# Nanobody edits at the surface of a COQ10 START domain protein

The target is a coenzyme Q-binding protein COQ10 START domain-containing protein from Dactylosporangium. The sequence used here may represent a single domain of it.

Target sequence: MIIVQDAVRVGVPAASAYAHLVRFDEYPRFMSGVLGCTPVDDAAAHLTLDVGGCRVELDAVIADTDPDAYVHWDAATLSESFWLQETAGHTDVTAVLRLDQHSVRLYDDLPEDVLRRRLRMDLKGFRRLCEESGDAR

Starting nanobody: EVKLVESGGGLVQPGGSLRLSCAASGFTFIKYIFGWYRQTPGKQRDLVADIGSRGFAFYGDSVKGRFTISRDNTKNTVYLQMNSLKPEDTAVYYCAAQSRRNANLIYWGQGTQVTVSS

The site lies mostly on the target's β-strands. It includes the acidic D64 and D66, the aromatic Y70, H72 and W83, and the basic R98, along with the loop residues M1 and D100. Numbering runs sequentially along each chain and follows no antibody scheme.

All the structures and binding outcomes described here come from computation, and none has been measured. Each round makes one edit to the binder and compares the result with the best design so far.

## Round 1: S99Y

Replacing serine with tyrosine at position 99 in CDR3 greatly reduces predicted binding. The serine forms a backbone hydrogen bond with target W83, whereas the variant cannot be placed on the target with confidence. Tyrosine has the same backbone groups, so the likely problem is room for its ring. Serine stays.

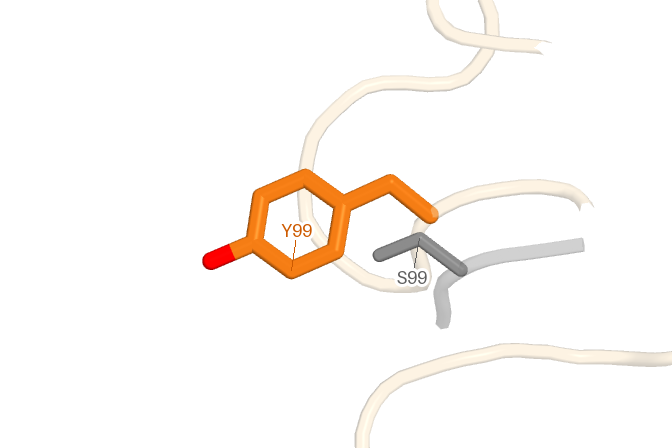
Close-up of S99Y, with the old side chain gray and the new one orange; target residues, blue in close-ups, are too distant to be drawn here. Throughout, dashed lines are the polar contacts of just the one model drawn; the text follows the consensus of the predictions, so the two can differ.

## Round 2: R101H

R101H, also in CDR3, brings a large predicted loss. Arginine forms a salt bridge with target D66 and rests against target A69; with histidine, no reliable binding arrangement emerges. Shorter and mostly uncharged at neutral pH, histidine probably replaces neither the reach nor the charge.

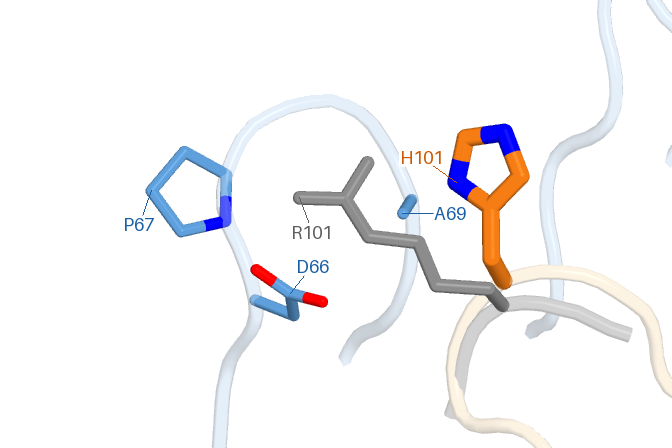
R101H beside target D66, P67 and A69.

## Round 3: F58V

The CDR2 variant F58V underperforms the starting design in silico. Phenylalanine lies against target M1 and R98, and the valine variant's placement is uncertain. Valine may give up the ring's contact surface while offering nothing in exchange.

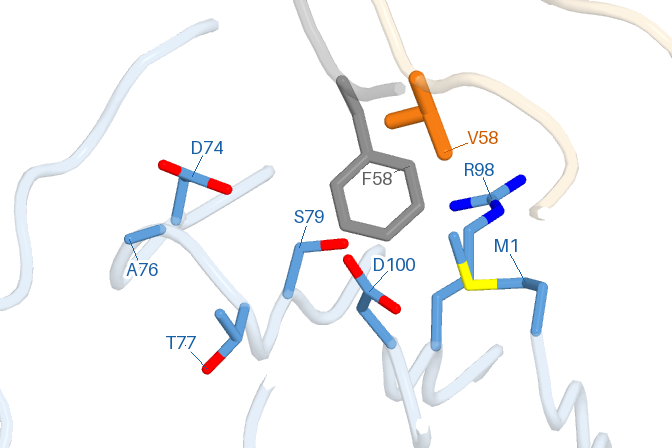
F58V with nearby target residues, including M1, R98 and D100.

## Round 4: F58S

With serine at the same position, predicted binding is improved. The ring's contacts with target M1 and R98 give way to a hydrogen bond with that arginine. Since valine also shrinks the side chain, the benefit probably owes more to the hydroxyl than to size alone. F58S is carried forward.

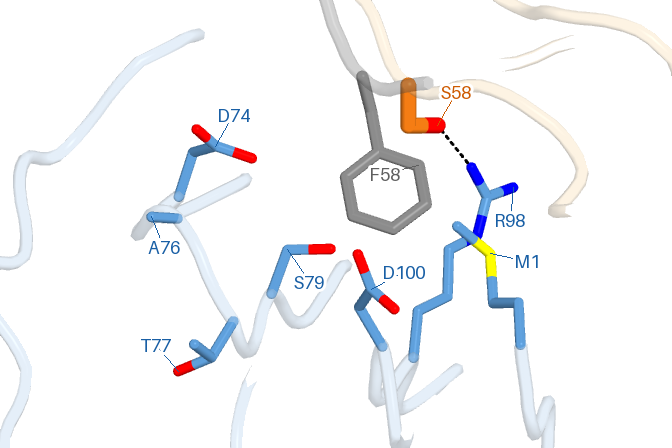
F58S amid target residues including M1, S79 and R98.

## Round 5: I33Y

In CDR1, I33Y sharply reduces predicted binding. Isoleucine makes nonpolar contact with target Y70, but the tyrosine variant yields no trustworthy complex. A longer, rigid side chain may crowd this aromatic part of the site, and isoleucine is retained.

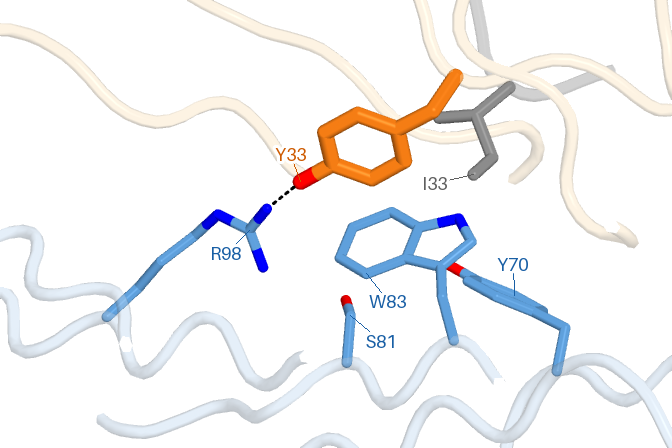
I33Y with target Y70, S81, W83 and R98.

## Round 6: D50I

A large predicted loss follows D50I in CDR2. Aspartate pairs with target R98 in a salt bridge, and without it the binder has no dependable modelled position. Isoleucine presumably leaves the arginine's charge facing a hydrocarbon group that cannot compensate it.

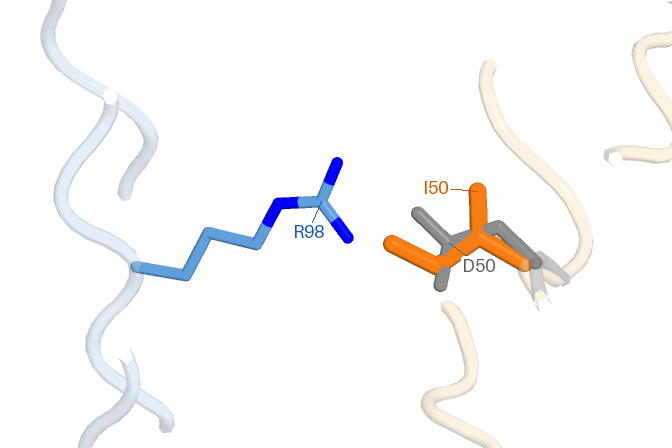
D50I near target R98, with the variant laid onto the earlier design's pose.

## Round 7: R54K

Predicted binding is essentially unchanged by R54K in CDR2. Both side chains only graze target A63, D64 and T65. Swapping one positive residue for another at so loose a contact plausibly matters little, and the best design so far keeps arginine.

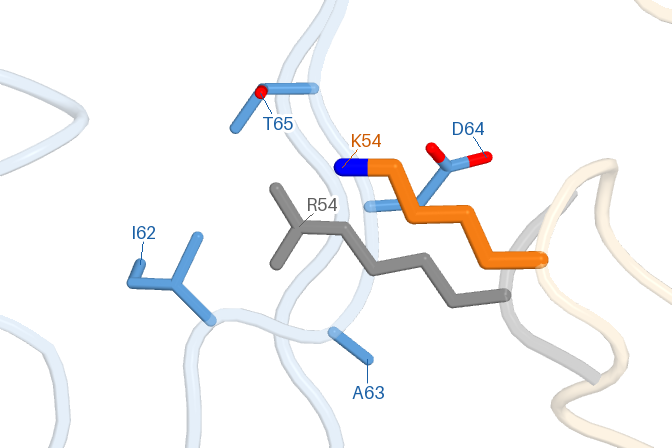
R54K alongside target I62, A63, D64 and T65.

## Round 8: A103P

A103P in CDR3 gives a predicted gain. Proline sits against target W83 and T94 just as alanine does, so the contacts alone do not explain the result. One possibility is that proline's ring restricts the backbone and holds the loop nearer its bound shape. The edit joins F58S in the best design so far.

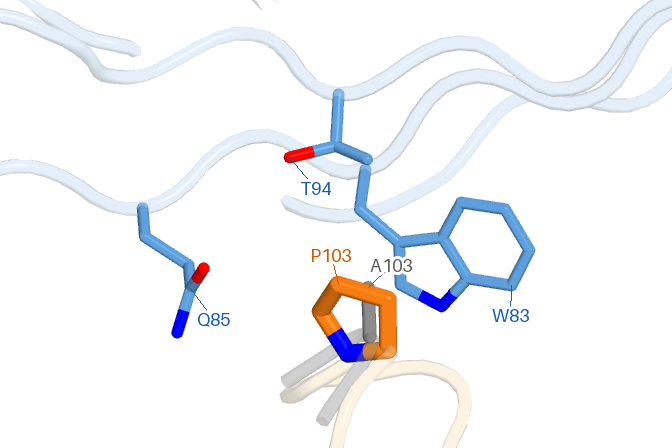
A103P with target W83, Q85 and T94.

## Round 9: S58D

Changing binder S58 to aspartate reduces predicted binding. Serine's hydrogen bond to target R98 becomes a salt bridge, and the aspartate also touches target M1, so the contacts look more favorable than the outcome. Binder D50 already pairs with the same arginine, however, and another carboxylate may cost more in desolvation and repulsion than it returns. Serine remains.

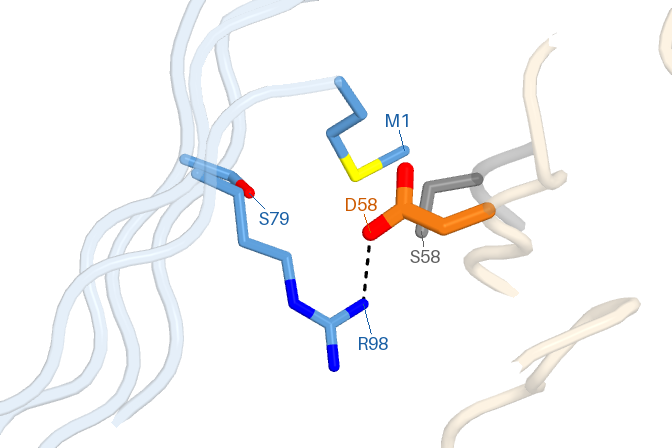
S58D next to target M1, S79 and R98.

## Round 10: G52V

The CDR2 edit G52V outperforms the best design so far in silico. Glycine has no consistent contact with the target, whereas valine reaches target D64 and H72, probably filling vacant space.

Elsewhere, binder I33 gains contact with target W83, and binder S53 moves its hydrogen bond from target D64 to the backbone of target A63. These adjustments may also contribute. G52V is carried forward.

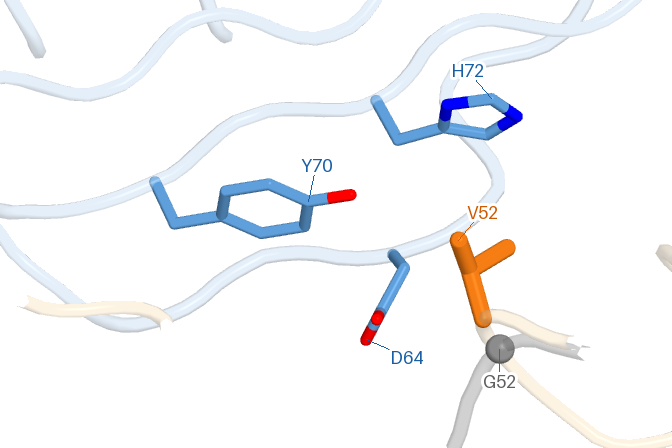
G52V with target D64, Y70 and H72.

## Round 11: R101F

Phenylalanine in place of binder R101 produces a predicted loss. The ring lies against target D66 and A69 but cannot reproduce arginine's salt bridge to the aspartate. Binder R100 picks up a salt bridge to target D66, and binder S53 shifts its hydrogen bonding from target A63 to D64, apparently without making up the difference. Together with the histidine result, this suggests that position 101 is best served by a positive charge.

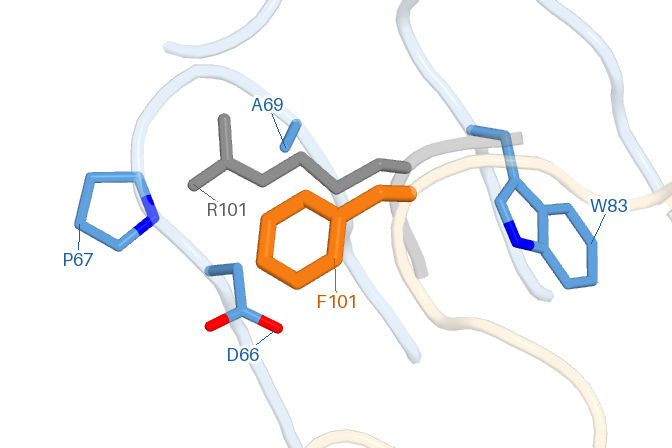
R101F near target D66, P67, A69 and W83.

## Round 12: R100Y

R100Y in CDR3 underperforms by a wide margin in silico. Arginine forms a salt bridge with target D64 while lying along target D66 and Y70. The tyrosine variant cannot be positioned reliably, which leaves open whether lost charge or the ring's shape is responsible.

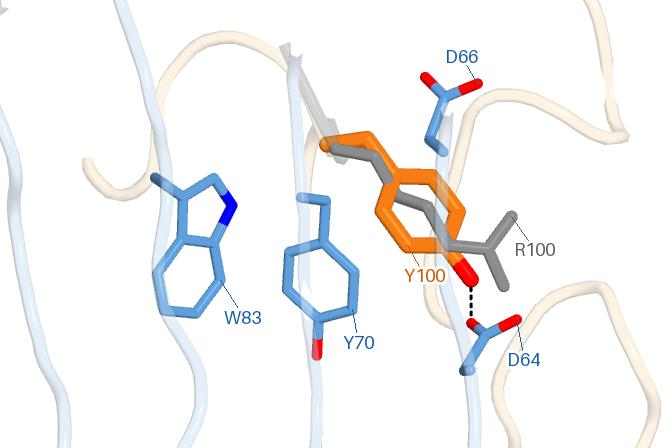
R100Y with target D64, D66, Y70 and W83.

## Round 13: K31Y

Predicted binding is reduced by K31Y in CDR1. In the best design so far, lysine forms a salt bridge with target D66, whereas tyrosine finds no lasting partner. Binder S53 also trades the backbone of target A63 for target D64. Removing a positive charge near the acidic patch is the likely cost, and lysine is kept.

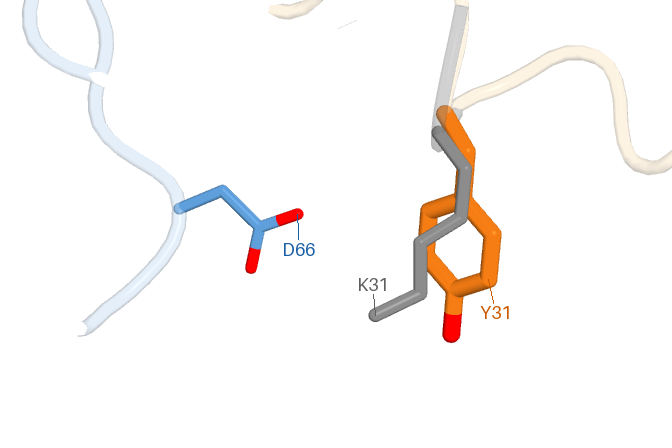
K31Y and target D66.

## Round 14: R100I

Isoleucine at binder position 100 causes a large predicted loss. It preserves arginine's packing against target D66 and Y70, but the salt bridge to target D64 disappears, and binder S53 again switches from target A63 to D64. Because the packing survives, this variant points to the importance of charge more clearly than tyrosine does.

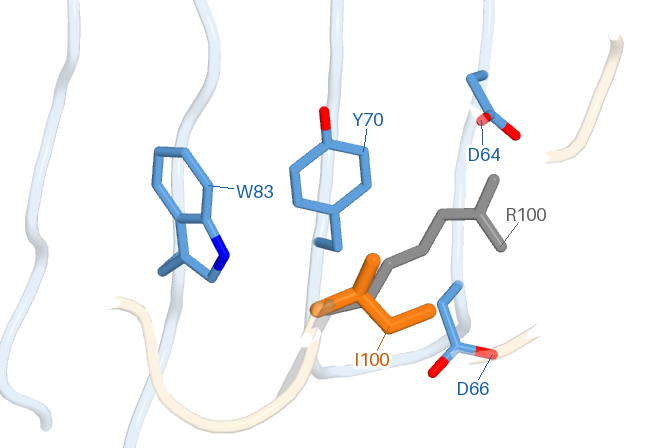
R100I beside target D64, D66, Y70 and W83.

## Round 15: R100K

Lysine at binder position 100 improves predicted binding. Like arginine, it forms a salt bridge with target D64 and lies along target D66 and Y70. Meanwhile, binder S53 leaves the backbone of target A63 and hydrogen-bonds to target D64, including through backbone atoms.

Similar S53 shifts accompany predicted losses, so the contacts do not fully explain the gain. Lysine's smaller charged group may simply fit better. R100K is carried forward.

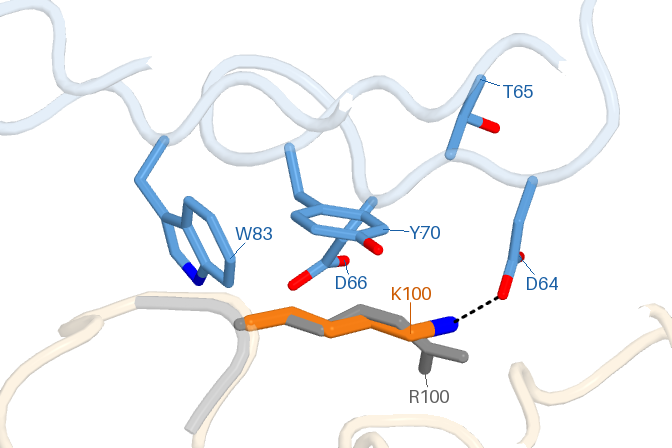
R100K with target D64, T65, D66, Y70 and W83.

## Round 16: S58V

S58V underperforms the best design so far in silico. Serine here touches target M1 and hydrogen-bonds to target R98; valine touches both but has no hydroxyl. Binder D50 also loses its salt bridge to target R98, and binder S53 loses its backbone hydrogen bond to target D64, although binder P103 gains contact with target Q85. A nonpolar group seems to disturb the polar network around the arginine, and serine stays.

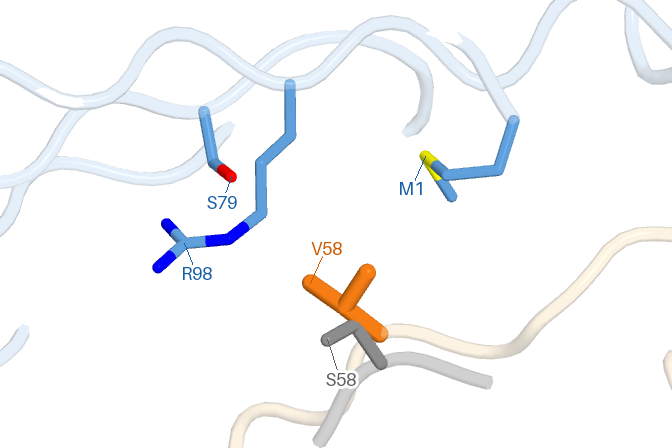
S58V near target M1, S79 and R98.

## The design combining G52V, F58S, R100K and A103P

The best design overall is the one from round 15. Its predicted binding is greatly improved over the start, and its interface is modelled with confidence.

Final nanobody: EVKLVESGGGLVQPGGSLRLSCAASGFTFIKYIFGWYRQTPGKQRDLVADIVSRGFASYGDSVKGRFTISRDNTKNTVYLQMNSLKPEDTAVYYCAAQSKRNPNLIYWGQGTQVTVSS

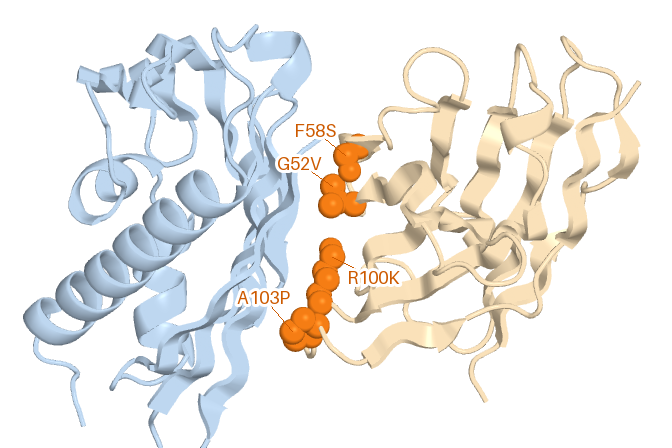
The whole final complex, with the target pale blue, the binder pale orange and the side chains that differ from the start shown as orange spheres.

## What this target wants from a binder

The predictions favor positive side chains facing target D64 and D66: lysine ahead of arginine at binder position 100, arginine at 101 and lysine at 31. Every neutral replacement tried at these positions reduces predicted binding, even where packing is preserved.

Around target R98, they favor aspartate at binder position 50 and a small, neutral hydrogen-bonding residue at 58. Serine there outperforms phenylalanine, valine and aspartate in silico, so an added salt bridge is no guarantee of a gain.

Against the target's aromatic residues, compact nonpolar side chains are favored: binder I33 on target Y70 and W83, binder V52 on target H72, and binder P103 on target W83. Binder S99 adds a backbone hydrogen bond to that tryptophan, while position 54 accepts either arginine or lysine. The changes to avoid, on these predictions, are bulky tyrosines at binder positions 33 and 99, a hydrophobic replacement for binder D50, and any loss of charge at the positions that pair with the acidic patch.